Student: The target is a Pirin N-terminal domain-containing protein from Thalassolituus: MALELLAEEQVEISGFGGIRERVLVMDPRQFGHHVREECWPGFGACTYLANAWFLPGGSTGLHSHEQIDIVSVMTRGELHHQGSIGDGEVLQAGQVQLQRSGIKGFRHNEQNPGADYPAMVQIWLLPQSHEGEACYQVIELNPSDLTCVYGGELFAASTRVDVLQLAAGDEWTLDDDALGYVFRGTAISADGQRLQRGDLFRLSGQSLSLMAESGFALVMIREA

The starting minibinder is: METNEERMERLAKEFFEKYGVDAEDVQRNPAIHHLFYQALFKFVQNGDTDTDKLFEKLLKIVQ

In silico complex, binder last:
């Protein structure tokens, strides 16, 4: 049984300001009838997933958000965070930034002061609760295992986001319904289907067993 | 010479002033913010000049 895939090359490059992106997930719950036909709908609380990169000197511009939680997985280089929470943090590849809007929301601006092209996978989640304060956290990824970055102890929610990193030859099995995006390397399934950087995939009612062919990394979204 | 980014900012300001739209209302909703600035980006990137058509699209996004 073939795994459902959307390769990121199938979506156009878009962007704004100093940001360029390929948006793979746009859910009608958040975008209404403005969803693009080539994008997949979300899963659980996830309404948006994009692979994004910054131009030299680029930034998002200072802006605010309400009624949203944001998970940003740094995949290349470094970014400088400006915001109402967490101001002054420097984010590097191997880290994940989490921002919870809480009742009052947050303001932020992500900046690339350098000459390189830092990149991230950005995920939006509908908040399960609108109570409490806005929250900012940076998590270090486990370089050879699973790291829970949302829906665990600190950011409790029924939707869970994990980052998995594997070395070549490592095996891993996913038994849950899930939405996943590969941001590094290549793995092969037991059925011989290849997953590679840029692939969005989804599982419903089936198991996926993978063997990493190279250093391999993905972010996955599961619902309890 | 006006950069694409400067042109996007100018067009956004013109839109807010012309239709009395509060820029904070656009920023507050992440989907509206995203759709609004993507429409501006495509307009400028494609070298479009039909500002009236752009503004009609932006109105549909913020409504």
């Amino acid at each position: 049984m073939a795994l459902e895939l959307l390769a990121e090359e199938q979506v156009e490059i878009s962007g704004f300001g100093g940001i360029r992106e390929r948006v793979l997930v746009m859910d009608p719950r958040q975008f209404g009838h403005h969803v693009r036909e080539e994008c997949w709908p979300g899963f659980g609380a996830c309404t948006y997933l994009a692979n994004a990169w910054f131009l030299p000197g680029g930034s998002t511009g200072l802006h605010s958000h309400e009624q949203i939680d944001i998970v940003s997985v740094m995949t290349r280089g470094e970014l400088h965070h400006q915001g109402s929470i967490g101001d002054g943090e420097v984010l590097q590849a191997g880290q994940v930034q989490l921002q919870r809007s809480g009742i009052k929301g947050f303001r932020h601006n992500e900046q690339n002061p350098g000459a390189d092209y830092p990149a991230m996978v950005q995920i939006w989640l509908l908040p399960q609760s609108h109570e409490g304060e806005a929250c900012y956290q940076v998590i270090e990824l486990n370089p050879s295992d699973l790291t829970c970055v949302y829906g665990g102890e600190l950011f409790a929610a029924s939707t869970r986001v994990d980052v998995l990193q594997l070395a070549a030859g490592d095996e891993w099995t996913l038994d849950d319904d899930a939405l996943g995006y590969v941001f590094r390397g290549t793995a092969i399934s037991a059925d011989g289907q290849r997953l590679q950087r840029g692939d969005l995939f989804r599982l419903s009612g089936q198991s996926l067993s993978l063997m990493a062919e190279s250093g391999f990394a993905l972010v996955m979204i599961r619902e309890a | 010479m006006e950069t694409n980014e400067e042109r996007m900012e100018r067009l956004a300001k013109e839109f807010f002033e012309k239709y009395g739209v509060d820029a904070e209302d656009v920023q507050r909703n992440p989907a509206i913010h995203h759709l609004f600035y993507q429409a501006l980006f495509k307009f400028v990137q494609n070298g479009d000049t039909d500002t009236d058509k752009l503004f009609e699209k932006l109105l549909k996004i913020v409504q």

Where do they meet?

Tutor: Mostly along the binder's third helix, which lies against target residues 12 to 21, Q30, F31, R36 and H63. The binder's second helix reaches target E66. Every structure and outcome here is computed, and none rests on a binding measurement.

Student: How would you categorise binder substitution A31L: affinity-enhancing, affinity-reducing or affinity-neutral?

Tutor: Strongly affinity-reducing, by prediction. The alanine, in helix 3, sits against target Q30 and F31. With leucine, the binder cannot be placed reliably, which suggests there is little spare room.

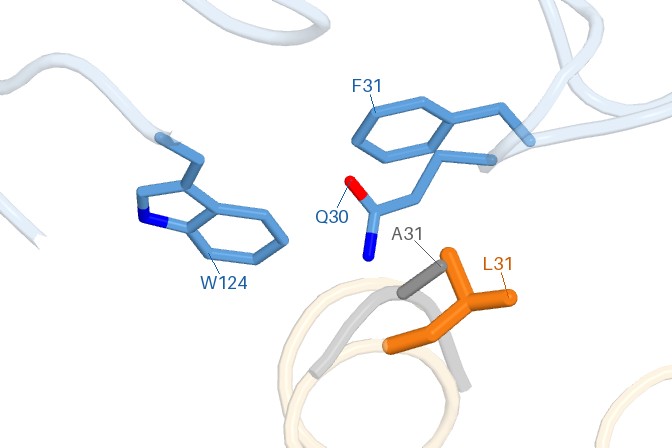
A31L beside target Q30, F31 and W124, with the old side chain gray, the new one orange and target residues blue. Here and below, any dashes link polar atoms that lie close in one sampled model; the text follows the consensus of the predictions, so the two can differ.

Student: Would you expect L35T to help the binder engage?

Tutor: No, predicted engagement seems unaffected. One helical turn further on, leucine touches target F31 and H34. Threonine keeps only the latter, and binder F41 loses target F16. Those contacts appear dispensable here.

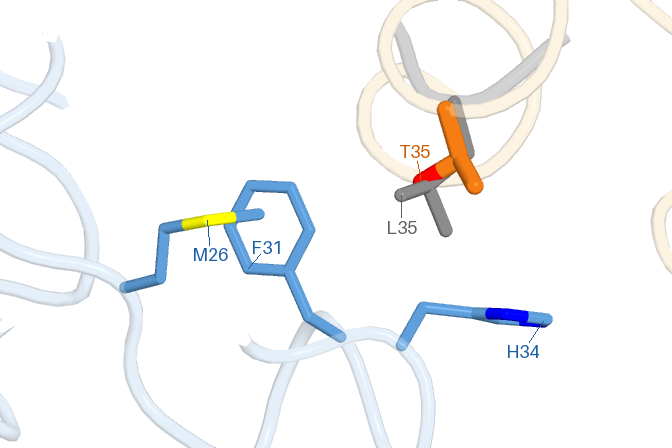
L35T with target M26, F31 and H34.

Student: Compared with the start, does A31I improve binding?

Tutor: No, predicted binding declines sharply. No trustworthy arrangement replaces alanine's fit against target Q30 and F31. Two larger hydrophobic residues fare alike, so bulk is the likely problem.

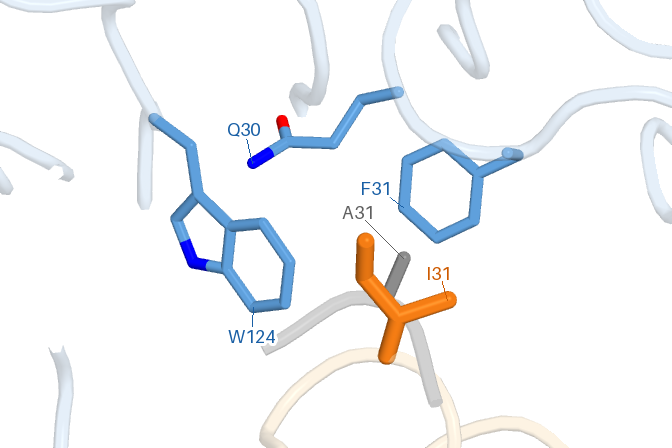
A31I with target Q30, F31 and W124.

Student: How would you categorise R28H with F41N?

Tutor: Affinity-reducing, as modelled. Binder R28, in helix 2, forms a salt bridge and a backbone hydrogen bond with target E66, while binder F41 covers target G15, F16 and R20. This design's placement is uncertain, and losing either the charge or the large nonpolar ring could be responsible.

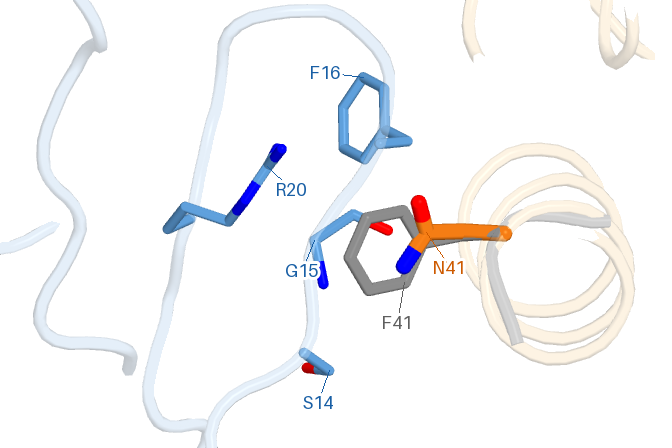
F41N, laid onto the earlier design's pose, with target S14, G15, F16 and R20.

Student: Should H33T, Y37E and I61N together help?

Tutor: No, they are expected to hinder engagement. Binder H33 rests on target H63, binder Y37 on target F16, and I61, in helix 4, grazes target H34. No dependable complex emerges afterwards. A carboxylate may suit F16 poorly, but no substitution is isolated.

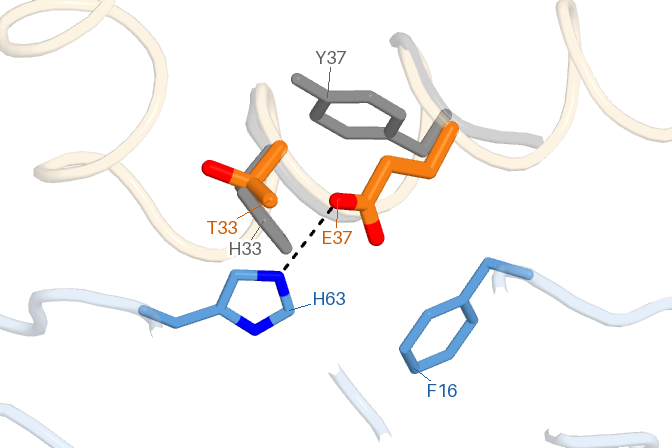
Y37E and H33T with target F16 and H63.

Student: Does Q38D with L40I improve on the start?

Tutor: Yes, predicted binding improves, making this the current lead. Binder Q38 hydrogen-bonds to target S14, E21 and R36. Aspartate keeps the S14 bond, gives up E21, reaches the target's G15 backbone and forms a salt bridge with R36. Neither residue at binder position 40 makes a steady contact, so the charge pairing is a plausible but unproven explanation. Other contacts shift too, including loss of binder R28's backbone bond.

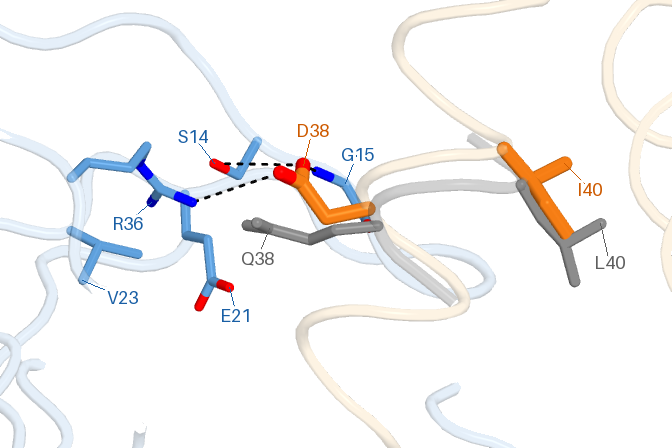
Q38D and L40I with target S14, G15, E21 and R36.

Student: Which category fits binder H34F?

Tutor: Affinity-enhancing, by prediction, and it joins the current lead. Histidine hydrogen-bonds to target E21 and touches target F31 and Y48. Phenylalanine gives up that bond and nestles among target S14, E21, V23, M26, R36 and Y48. With valine and methionine lining it, this pocket probably rewards nonpolar packing. Binder K42 also gains a hydrogen bond to target S14.

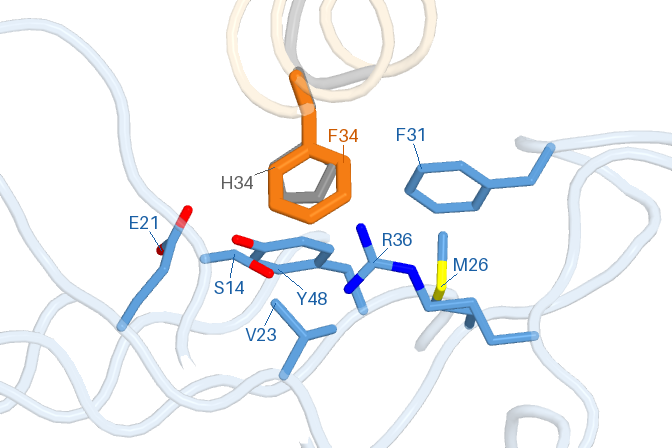
H34F with target S14, E21, V23, M26, R36 and Y48.

Student: Would K42S help?

Tutor: No, it is predicted to hinder engagement severely. The helix 3 lysine forms a salt bridge with target E12 and a hydrogen bond with target S14, whereas serine holds no lasting contact. Lysine's reach and charge seem to outweigh its closeness to the target's positive R36.

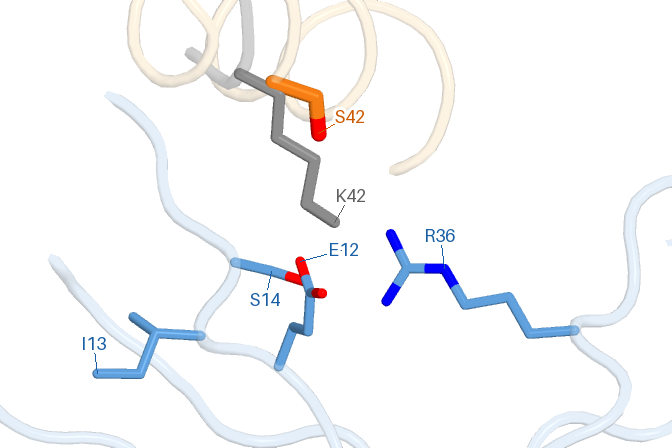
K42S with target E12, S14 and R36.

Student: Against the current lead, does F34H with K60V bind better?

Tutor: No, computed binding declines. Histidine recovers its bond to target E21 but loses contacts including target V23 and M26. Binder position 60 only brushes target H34 either way. Given the earlier single substitution, losing phenylalanine is the likely cause.

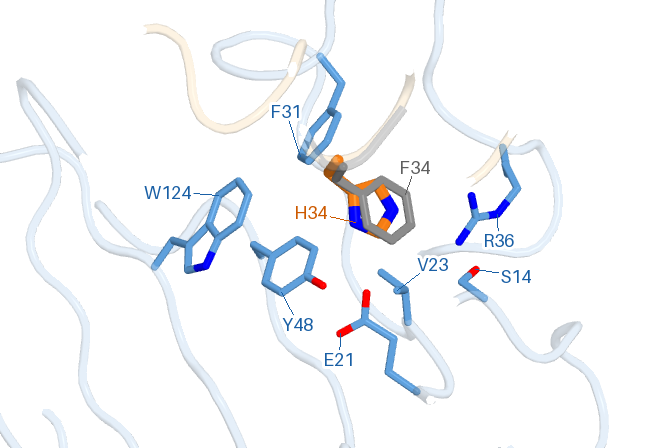
F34H with target E21, V23, F31 and Y48.

Student: How would you categorise M8E, H33D and K60E together?

Tutor: Affinity-enhancing, as modelled, and all three enter the current lead. In helix 1, M8 hardly reaches target R20, whereas glutamate lies against target F16 and hydrogen-bonds to the G17 backbone. Binder H33 touches target F16 and H63, while aspartate only skims target H63 and H65. Binder E60 trades a glancing contact with target H34 for a hydrogen bond to target H33.

Binder E9 and I40 also meet target F16, and binder E5 exchanges its salt bridge to target R20 for contact with G17. Closer wrapping around F16 and G17 may explain the gain, but the credit belongs to the set.

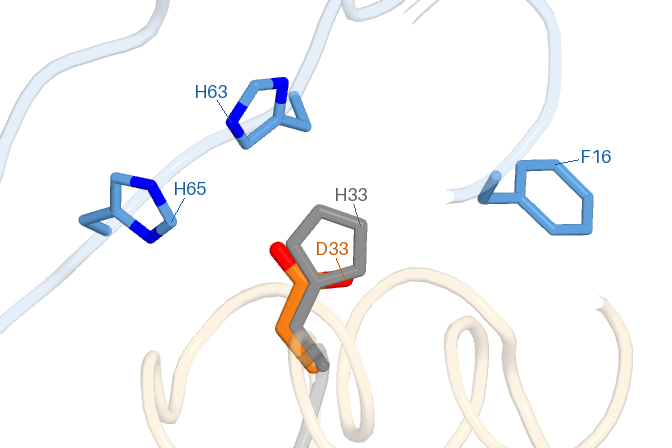
H33D with target F16, H63 and H65.

Student: Would you expect P30S with E60K to help?

Tutor: No, modelled engagement is about the same, so the current lead stays. Binder P30, early in helix 3, touches target I68 and W124. Serine keeps W124 and hydrogen-bonds to target H65. Lysine loses the bond to target H33, and binder R28 loses its backbone bond to target E66, which the current lead has regained. These changes may be minor or may cancel.

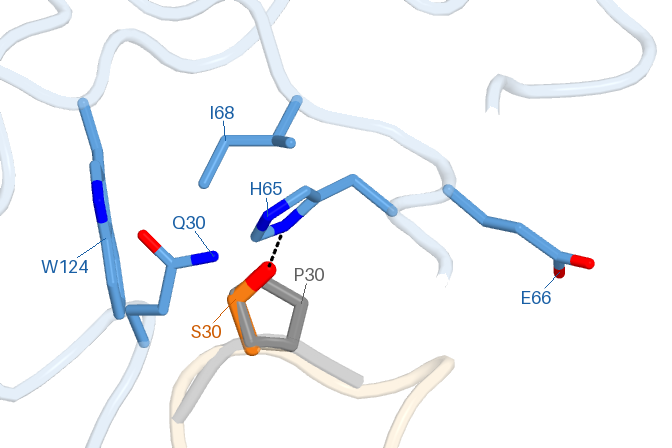
P30S with target H65, E66, I68 and W124.

Student: Does the design with E8I, L35W and E60Q improve binding?

Tutor: No, predicted binding falls steeply. In the current lead, these positions meet target F16 and G17, F31 and H34, and H33, respectively. The new design has no reliable placement. Tryptophan might crowd its site, or the glutamates might be missed, but the contacts cannot say.

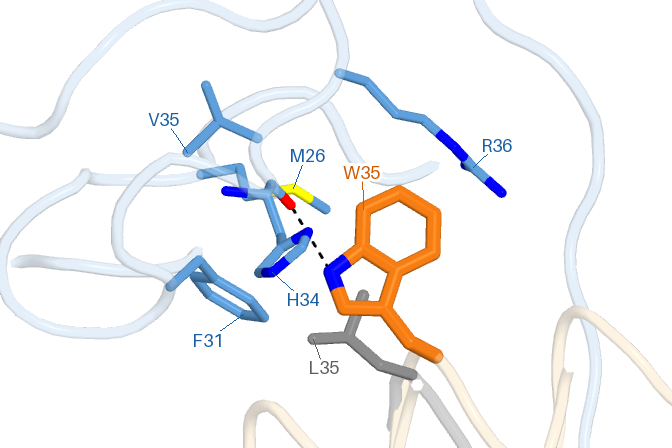
L35W with target M26, F31 and H34.

Student: Where do you place E5Q with F34M and F41N?

Tutor: Strongly affinity-reducing, by prediction. Binder position 5 still touches target G17. Methionine keeps target V23 and meets F31 and Y48, but leaves S14, E21, M26 and R36. Asparagine keeps target G15 and F16 but loses S14 and R20. Removing both rings probably thins the packing, though their shares cannot be separated.

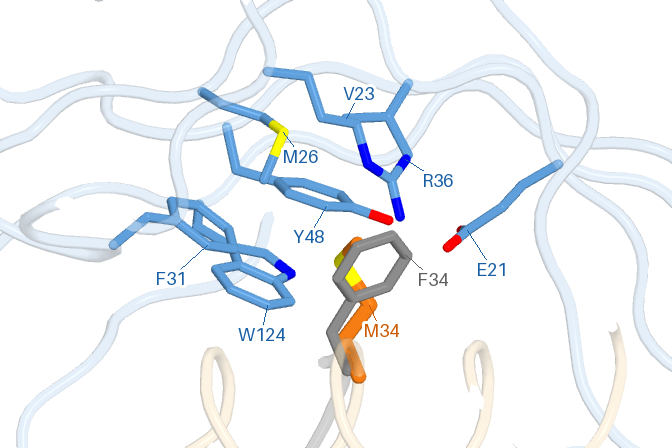
F34M with target V23, M26, F31 and Y48.

Student: Should R28Y with L35M help?

Tutor: No, the pair is expected to hinder engagement. Tyrosine touches target S64 and hydrogen-bonds to E66, but lacks arginine's salt bridge and backbone bond. Methionine retains leucine's partners, target F31 and H34, although binder F34 loses target M26. The missing charge pair is one plausible cause.

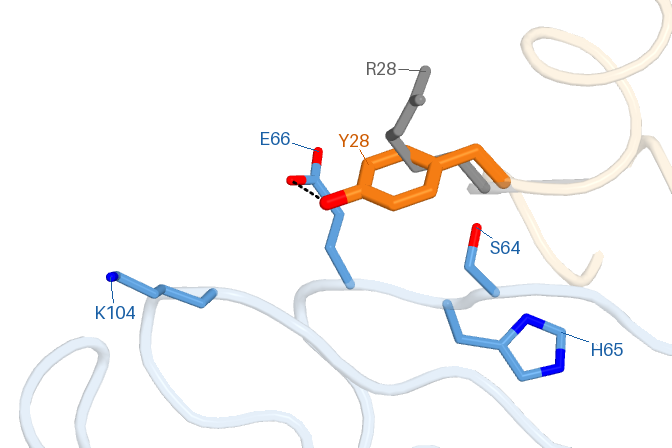
R28Y with target S64, H65 and E66.

Student: Does Q27E with D38L improve on the current lead?

Tutor: No, computed binding declines greatly. In helix 2, position 27 stays against target H63 but loses a backbone hydrogen bond with target H65. Leucine still touches target S14, yet cannot reproduce aspartate's hydrogen bonds or its salt bridge to target R36. That polar network probably matters, though both substitutions may contribute.

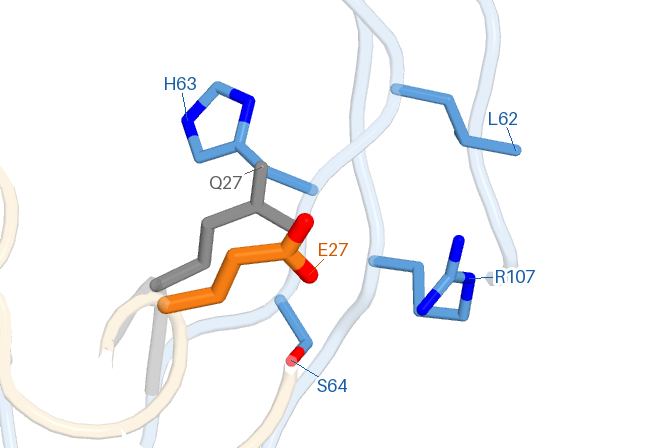
Q27E with target L62, H63, S64 and R107.

Student: Which design is best overall?

Tutor: The one carrying M8E, H33D, H34F, Q38D, L40I and K60E. Its interface is confidently modelled, and it is predicted to bind far better than the start: METNEEREERLAKEFFEKYGVDAEDVQRNPAIDFLFYDAIFKFVQNGDTDTDKLFEKLLEIVQ

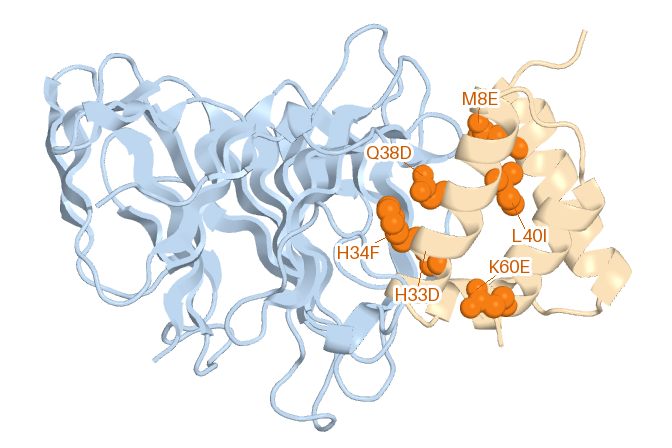
The final complex, with the target pale blue, the binder pale orange and side chains that differ from the start as orange spheres.

Student: What does this target want from a binder?

Tutor: The predictions favor a third helix with a small alanine at 31, phenylalanine at 34 for the pocket around target V23 and M26, and lysine at 42 reaching target E12. Single substitutions support each.

Combined substitutions point less firmly to aspartate at 38 for target R36, phenylalanine at 41 over target G15 and F16, arginine at 28 for target E66, and the binder's acidic set of E8, D33 and E60. Binder position 35 tolerates threonine, and serine at 30 is tolerated alongside lysine at 60. The predictions argue against bulk at 31, a short uncharged residue at 42, a nonpolar one at 38, and giving up the two phenylalanines.